# Minibinder mutations against a DUF1643 domain-containing protein

A methionine stands in a loop near the C-terminus of the target, a DUF1643 domain-containing protein, offering a greasy side chain within a site rich in lysine and arginine. The binder is an 80-residue miniprotein that meets this site mainly through two helices and the loop between them. All structures here are computed, and every verdict on binding is a prediction from a modeled interface, not a measurement.

Target: MSAIISECGRYRYRLERDCCPPFEGSKVYAYFGVNPSTADASIDDATVRKWRGFTLRNGGHRFIVGNVFCYRATDVKELRRQDDPFGPLSTEHFRAIVADADILVPCWGSLSKMPRDLRGAPHQLLHWLIRSGKPVMCFGVTSCGQPKHPLMLGYDTPMTAWPS

Starting binder: MKYEIVVYDSNGKPKLKIKIESKIPLTKEDLEEIAEGLKYLVSGEEIDEEEIEDFEKFLKRFGIPAEIVENEDGSLKIIV

This is the structural model for those sequences.
């Protein structure tokens, strides 16, 4: 269990959780949400519990969490007031997460959850995930064409290939 | 069983309060999940119809009866 948080405390670049001991054929999952909340200091929030449950049900032993924006905010509307909602080390940590994972899972939800002027960012991240050559999976697609966020999903929701 | 859930904004002020009734007892973990789901629903710039429908299904998994009702202007609301 670990997290990479900037010295100023305003960015969280990476969060990791072990779900079970590694076993033959087990996978490391990387999930990509919108942004870390300031309440992420709580280890077992509902979204982290959902990622753990989906990881275990899909043959994973460990997961890593990245985000479209690394700036820590409880309300995503605060992102538009930041000079840098991504974070100065975001690209470096994004590459490391992709390198460390077996399966990549964008799950940031509908664009309605993002400031209007920042809604282009998910397309860039998705492009980078696809070009990595690793499997890109999702919990389904929103009506606006984005990967569904897991929080409101039941565990019977299948993880399927991201349509490309 | 009757519960009250309050969602607070980034300034610590109440943003939204709902009262729910579940057909089954809810654990502390269940209530935390419902509260986080509500917080996610009201986050961001807007709430679209798909999100309202997803939230209804989410509540039903906890034994909370919910109903989607269409307003006169064609928008939707959820009744819990």
């Amino acid at each position: 269990m670990s997290a990479i948080i900037s010295e100023c405390g305003r960015y969280r670049y990476r969060l990791e959780r072990d779900c079970c001991p590694p076993f033959e054929g087990s996978k490391v999952y990387a999930y990509f949400g919108v942004n870390p909340s300031t309440a992420d200091a709580s280890i077992d929030d509902a979204t982290v519990r959902k990622w753990r449950g989906f990881t275990l049900r899909n043959g994973g032993h460990r997961f890593i969490v990245g985000n479209v924006f690394c700036y820590r905010a409880t309300d995503v509307k605060e992102l538009r007031r930041q000079d840098d909602p991504f974070g100065p080390l975001s690209t470096e940590h994004f590459r490391a997460i992709v390198a460390d994972a077996d399966i990549l899972v964008p799950c940031w939800g509908s664009l309605s959850k993002m400031p209007r002027d920042l809604r282009g960012a998910p397309h860039q991240l998705l492009h980078w995930l696809i070009r990595s050559g690793k499997p890109v999976m999702c919990f389904g697609v929103t009506s606006c064409g984005q990967p569904k966020h897991p929080l409101m999903l039941g565990y019977d929701t299948p993880m399927t290939a991201w349509p490309s | 069983m009757k519960y009250e859930i309050v969602v607070y904004d980034s300034n610590g002020k109440p943003k939204l309060k709902i009262k729910i009734e579940s057909k089954i007892p809810l654990t502390k973990e269940d209530l935390e999940e419902i509260a986080e789901g509500l917080k996610y629903l009201v986050s961001g710039e807007e709430i679209d119809e798909e999100e309202i429908e997803d939230f209804e299904k989410f509540l039903k998994r906890f034994g909370i009866p919910a109903e989607i009702v269409e307003n006169e202007d064609g928008s939707l609301k959820i009744i819990v």

Mutant 1. Lys15Glu/Glu36Gln/Phe55Gln is predicted to impair binding relative to the start. Binder strand residue 15 loses its salt bridge to target Asp75. In helix 1, Gln36 hydrogen-bonds to the backbone of target Ala46 but leaves Leu151. In helix 2, Gln55 still meets target Met152, though an amide is a poorer partner for methionine than an aromatic ring. Any of these could contribute.

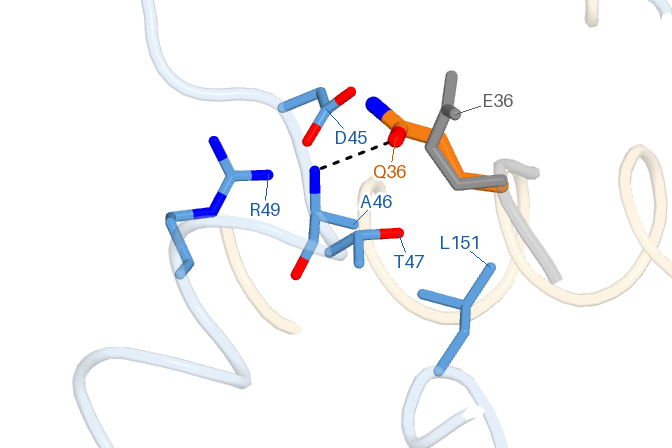
Glu36Gln near target Asp45, Ala46 and Leu151, with the old side chain gray, the new one orange and target residues blue. In every panel, a dashed line is a polar contact in that particular model; the text counts only contacts that most of the models share.

Mutant 2. Lys15His/Gly37Trp is predicted to be severely damaging, and the binder cannot be placed reliably. Binder Gly37, in helix 1, only grazes target Leu151 and Met152, and there may be no room for an indole. Histidine would also be a weak substitute in the salt bridge to target Asp75.

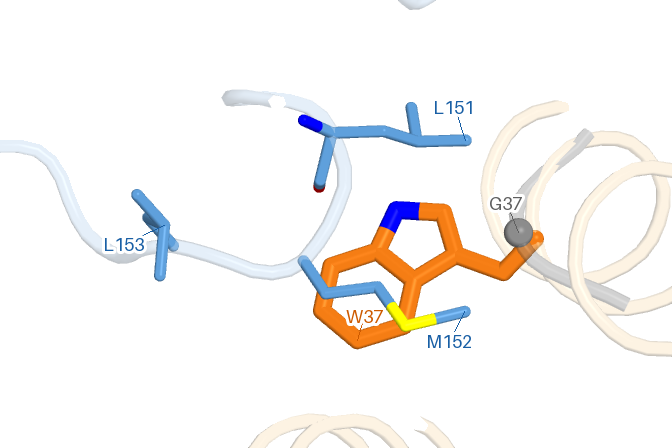
Gly37Trp beside target Leu151, Met152 and Leu153.

Mutant 3. With Val42Phe/Gly44Asp/Glu45Gly, binding is predicted to be impaired. Binder Phe42 finds no lasting partner, while Asp44 in the loop forms a salt bridge with target Lys77. Gly45 gives up the glutamate's salt bridge to target Arg80, backbone hydrogen bond to Ser112 and packing on Pro115. The new ion pair apparently cannot make up for the losses.

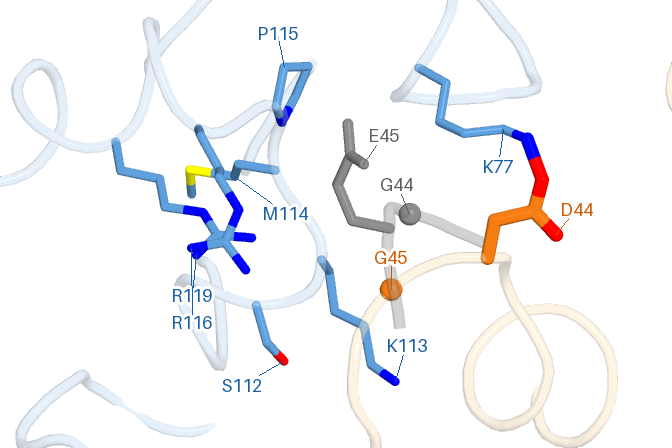
Glu45Gly and Gly44Asp near target Lys77, Ser112 and Pro115.

Mutant 4. Glu33Ser/Glu45Leu is predicted to impair binding sharply, leaving no dependable model of the complex. Binder Glu33, in helix 1, pairs with target Lys50, and binder Glu45 with target Arg80. Neither replacement can form a salt bridge, and leucine puts a hydrocarbon into basic surroundings.

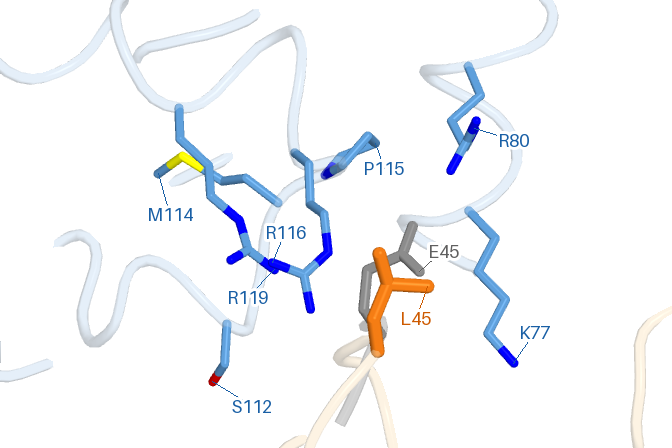
Glu45Leu among target Lys77, Arg80 and Pro115.

Mutant 5. Glu33Ser/Glu50Ser is predicted to be tolerated, and the start remains the running best. Binder Ser33 loses the bridge to target Lys50. In helix 2, Ser50 still packs against target Thr142 and hydrogen-bonds with Ser143, preserving much of the glutamate's role. Since Glu33Ser is accommodated here, Glu45Leu becomes the likelier cause in mutant 4.

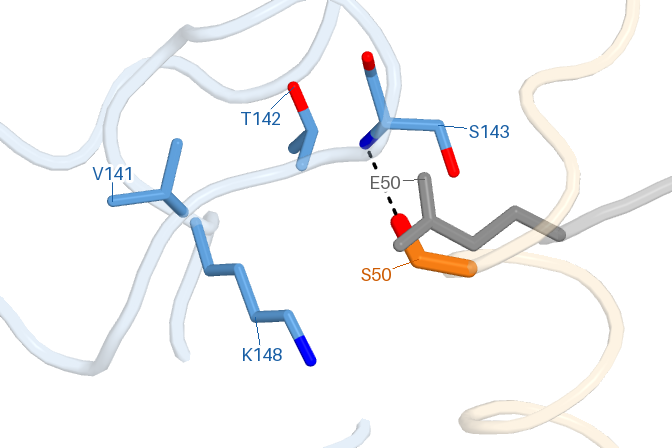
Glu50Ser beside target Thr142, Ser143 and Lys148.

Mutant 6. Phe58Leu/Glu67Lys is predicted to be advantageous and becomes the running best. Binder Leu58, in helix 2, packs against target Met152 as the phenylalanine did, and binder Tyr40 now reaches that methionine too. Strand position 67 stays clear of the target with either charge. The smaller leucine may fit better, but the contacts do not clearly explain the gain.

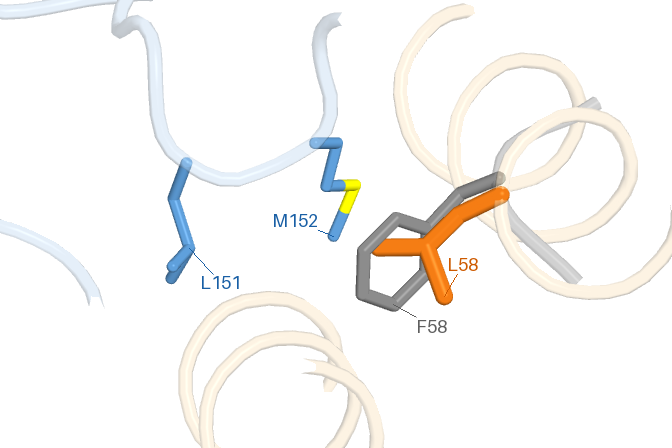
Phe58Leu beside target Leu151 and Met152.

Mutant 7. Pro25Glu/Gly37Ala/Ser43Glu is predicted to improve binding, and all three mutations are carried forward. Binder loop position 25 lies outside the interface. Ala37 adds a methyl group that packs against target Met152, and alanine generally suits a helix better than glycine. Loop residue Glu43 keeps the backbone hydrogen bond to target Lys113 and rests against Asp75 despite their like charges. Ala37 is a plausible source of the gain, though it is not tested alone.

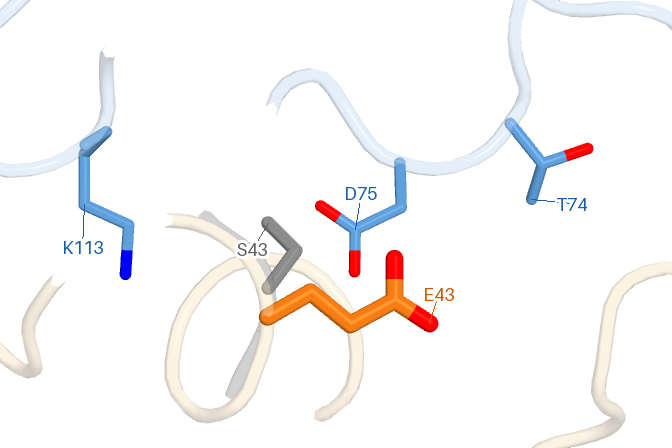
Ser43Glu near target Thr74, Asp75 and Lys113.

Mutant 8. Glu33Ser/Ala37Ser/Glu45Leu is predicted to be highly damaging, with no credible binding geometry. In the running best, binder Glu45 pairs with target Arg80, bonds backbone to backbone with Lys113, and lies against Met114 and Pro115. Its replacement is again suspect, although Ser33 also removes a salt bridge and Ser37 brings a hydroxyl to target Met152.

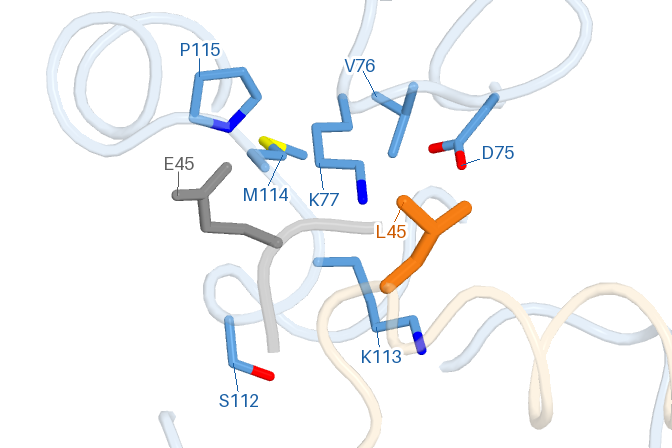
Glu45Leu, overlaid on the earlier design's pose, near target Lys113, Met114 and Pro115.

Mutant 9. The prediction for Glu50Thr/Asp54Met is impaired binding. Binder Thr50 retains a hydrogen bond to target Ser143 but loses the packing on Thr142 and the salt bridge that Glu50 now makes with Lys148. Met54, in helix 2, extends from target Met152 to Leu153, while binder Ala37 loses touch with Met152. The added hydrophobic contact seems insufficient compensation.

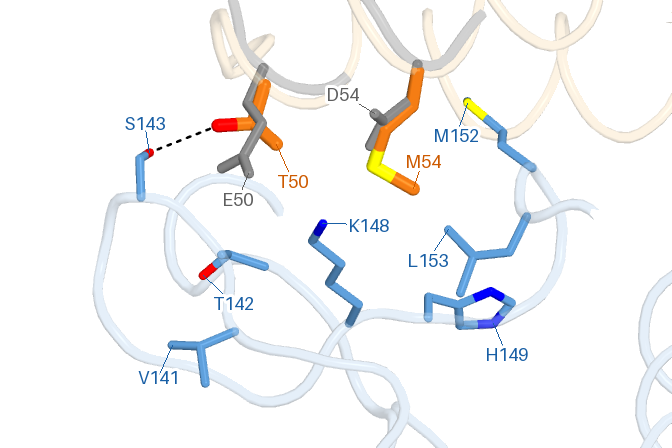
Glu50Thr and Asp54Met near target Ser143, Lys148, Met152 and Leu153.

Mutant 10. Lys39Arg/Asp54Pro is predicted to impair binding severely. In helix 1, Arg39 loses the lysine's hydrogen bond to the backbone of target Thr74. Pro54 still meets target Met152, but proline lacks the amide hydrogen a helix needs and may distort helix 2. The binder loop also loses backbone hydrogen bonds to target Asp75 and Lys113.

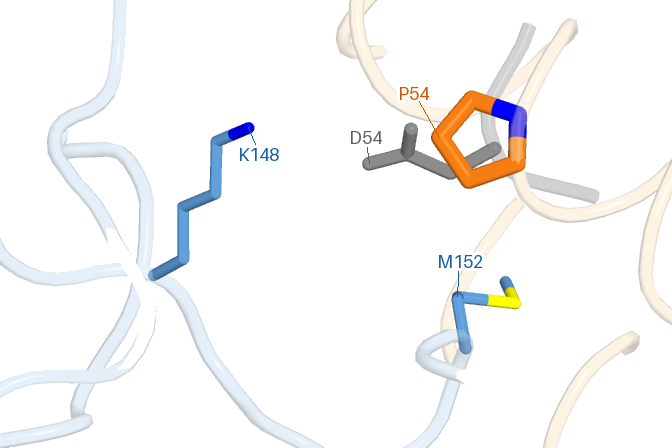
Asp54Pro near target Lys148 and Met152.

Mutant 11. Glu51Phe/Leu58Phe/Arg61Tyr is predicted to be very damaging, and the binder's position becomes uncertain. These helix 2 mutations remove the salt bridge from Glu51 to target Lys113 and the arginine that hydrogen-bonds to the backbone of target Met152. Phe58 was accommodated in the starting design, so the other two rings, or their combined bulk, are more suspect.

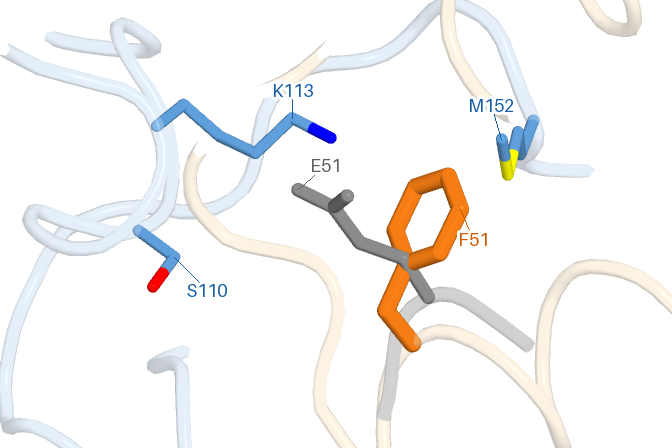
Glu51Phe, overlaid on the earlier design's pose, near target Ser110, Lys113 and Met152.

Mutant 12. For Met1Val/Leu58Asn/Arg61Lys, a large impairment of binding is predicted. Binder position 1 has no stable target contact. Polar Asn58 leaves target Met152 for Leu153, and Lys61 only brushes target Gly154, losing the hydrogen bond to the Met152 backbone. Keeping the positive charge is not enough in this combination, so the leucine's packing, the guanidinium's hydrogen bonding or both probably matter.

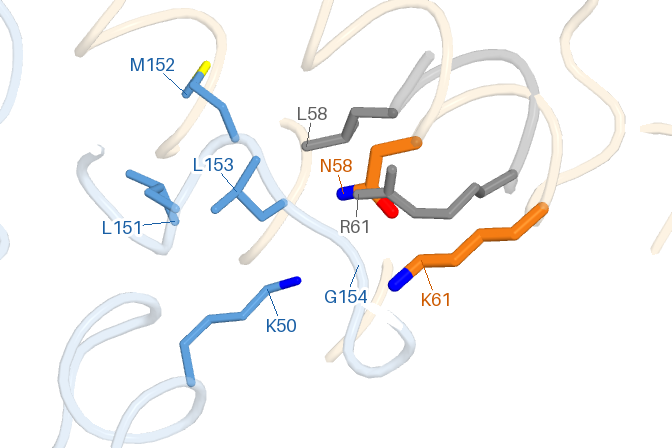
Arg61Lys and Leu58Asn near target Met152, Leu153 and Gly154.

Mutant 13. Glu36Gln/Glu70Val is predicted to be advantageous and becomes the running best. Binder Glu36 has sat close to target Asp45 since mutant 7. Glutamine keeps the packing and the hydrogen bond to the backbone of target Ala46 while removing the like charge, the likely benefit given that strand position 70 is off the interface. Mutant 1 also carried Gln36, but with other mutations and in a design lacking this repulsion.

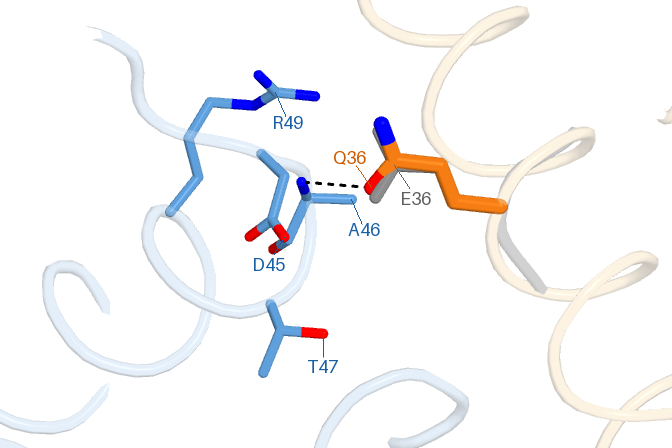
Glu36Gln beside target Asp45 and Ala46.

Mutant 14. Ala37Asn/Glu50Met is predicted to be strongly damaging, and no trustworthy complex emerges. Asn37 puts a larger, polar group where the binder's methyl meets target Met152. Met50 cannot reproduce the glutamate's side-chain bonds to target Ser143 and Lys148. Either could be responsible.

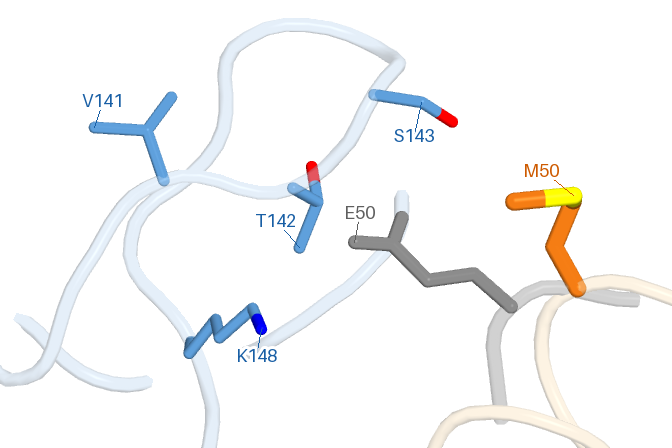
Glu50Met, overlaid on the earlier design's pose, near target Thr142, Ser143 and Lys148.

Mutant 15. Ala37Thr/Glu50Arg is predicted to impair binding. Binder Thr37 contacts both target Leu151 and Met152, and Arg50 hydrogen-bonds to the backbone of target Val141, but the salt bridge to Lys148 is gone. Binder Tyr40 and Glu43 also lose their backbone hydrogen bonds to target Lys113, perhaps because the branched threonine nudges helix 1.

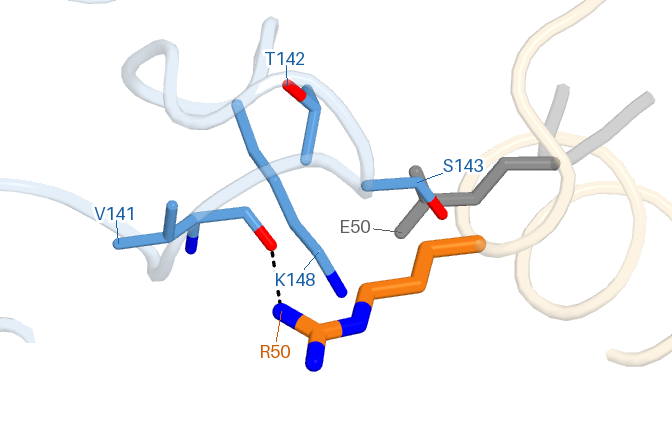
Glu50Arg near target Val141, Ser143 and Lys148.

The overall best is mutant 13, which carries Pro25Glu/Glu36Gln/Gly37Ala/Ser43Glu/Phe58Leu/Glu67Lys/Glu70Val. Its interface is modeled with confidence, and its predicted binding is far better than that of the start.

Final binder: MKYEIVVYDSNGKPKLKIKIESKIELTKEDLEEIAQALKYLVEGEEIDEEEIEDFEKLLKRFGIPAKIVVNEDGSLKIIV

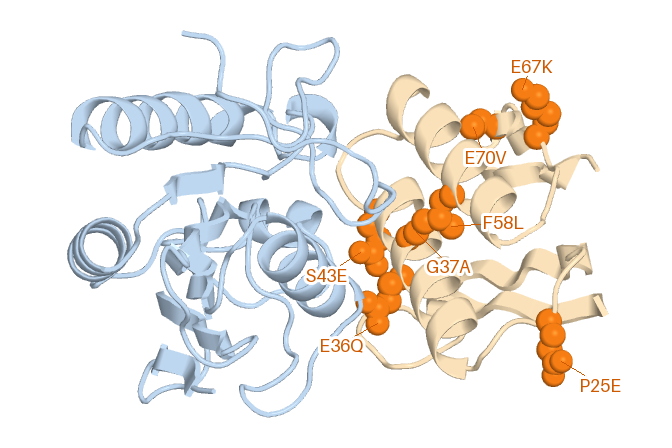
The final complex, with the target pale blue, the binder pale orange and side chains that differ from the start as orange spheres.

The predictions favor a compact, largely hydrophobic cradle for target Met152, formed by binder Ala37, Leu41, Phe55 and Leu58, with Asp54 alongside and Arg61 bonding to the methionine's backbone. Every mutant with a residue larger than alanine at binder position 37 fares worse.

Around this cradle they favor acids facing the target's basic residues: binder Glu45 for Arg80, Glu51 for Lys113 and Glu50 for Lys148. Backbone hydrogen bonds from the end of helix 1 and the following loop also hold target Lys113. Binder Glu33 appears dispensable, and serine is tolerated at position 50 in the starting design. Beside target Asp45, neutral Gln36 is preferred.

The predictions argue against leucine or glycine at binder position 45, polar replacements in the cradle, proline within helix 2 and the loss of Arg61. Because the mutations come in groups, these preferences for single positions remain inferences.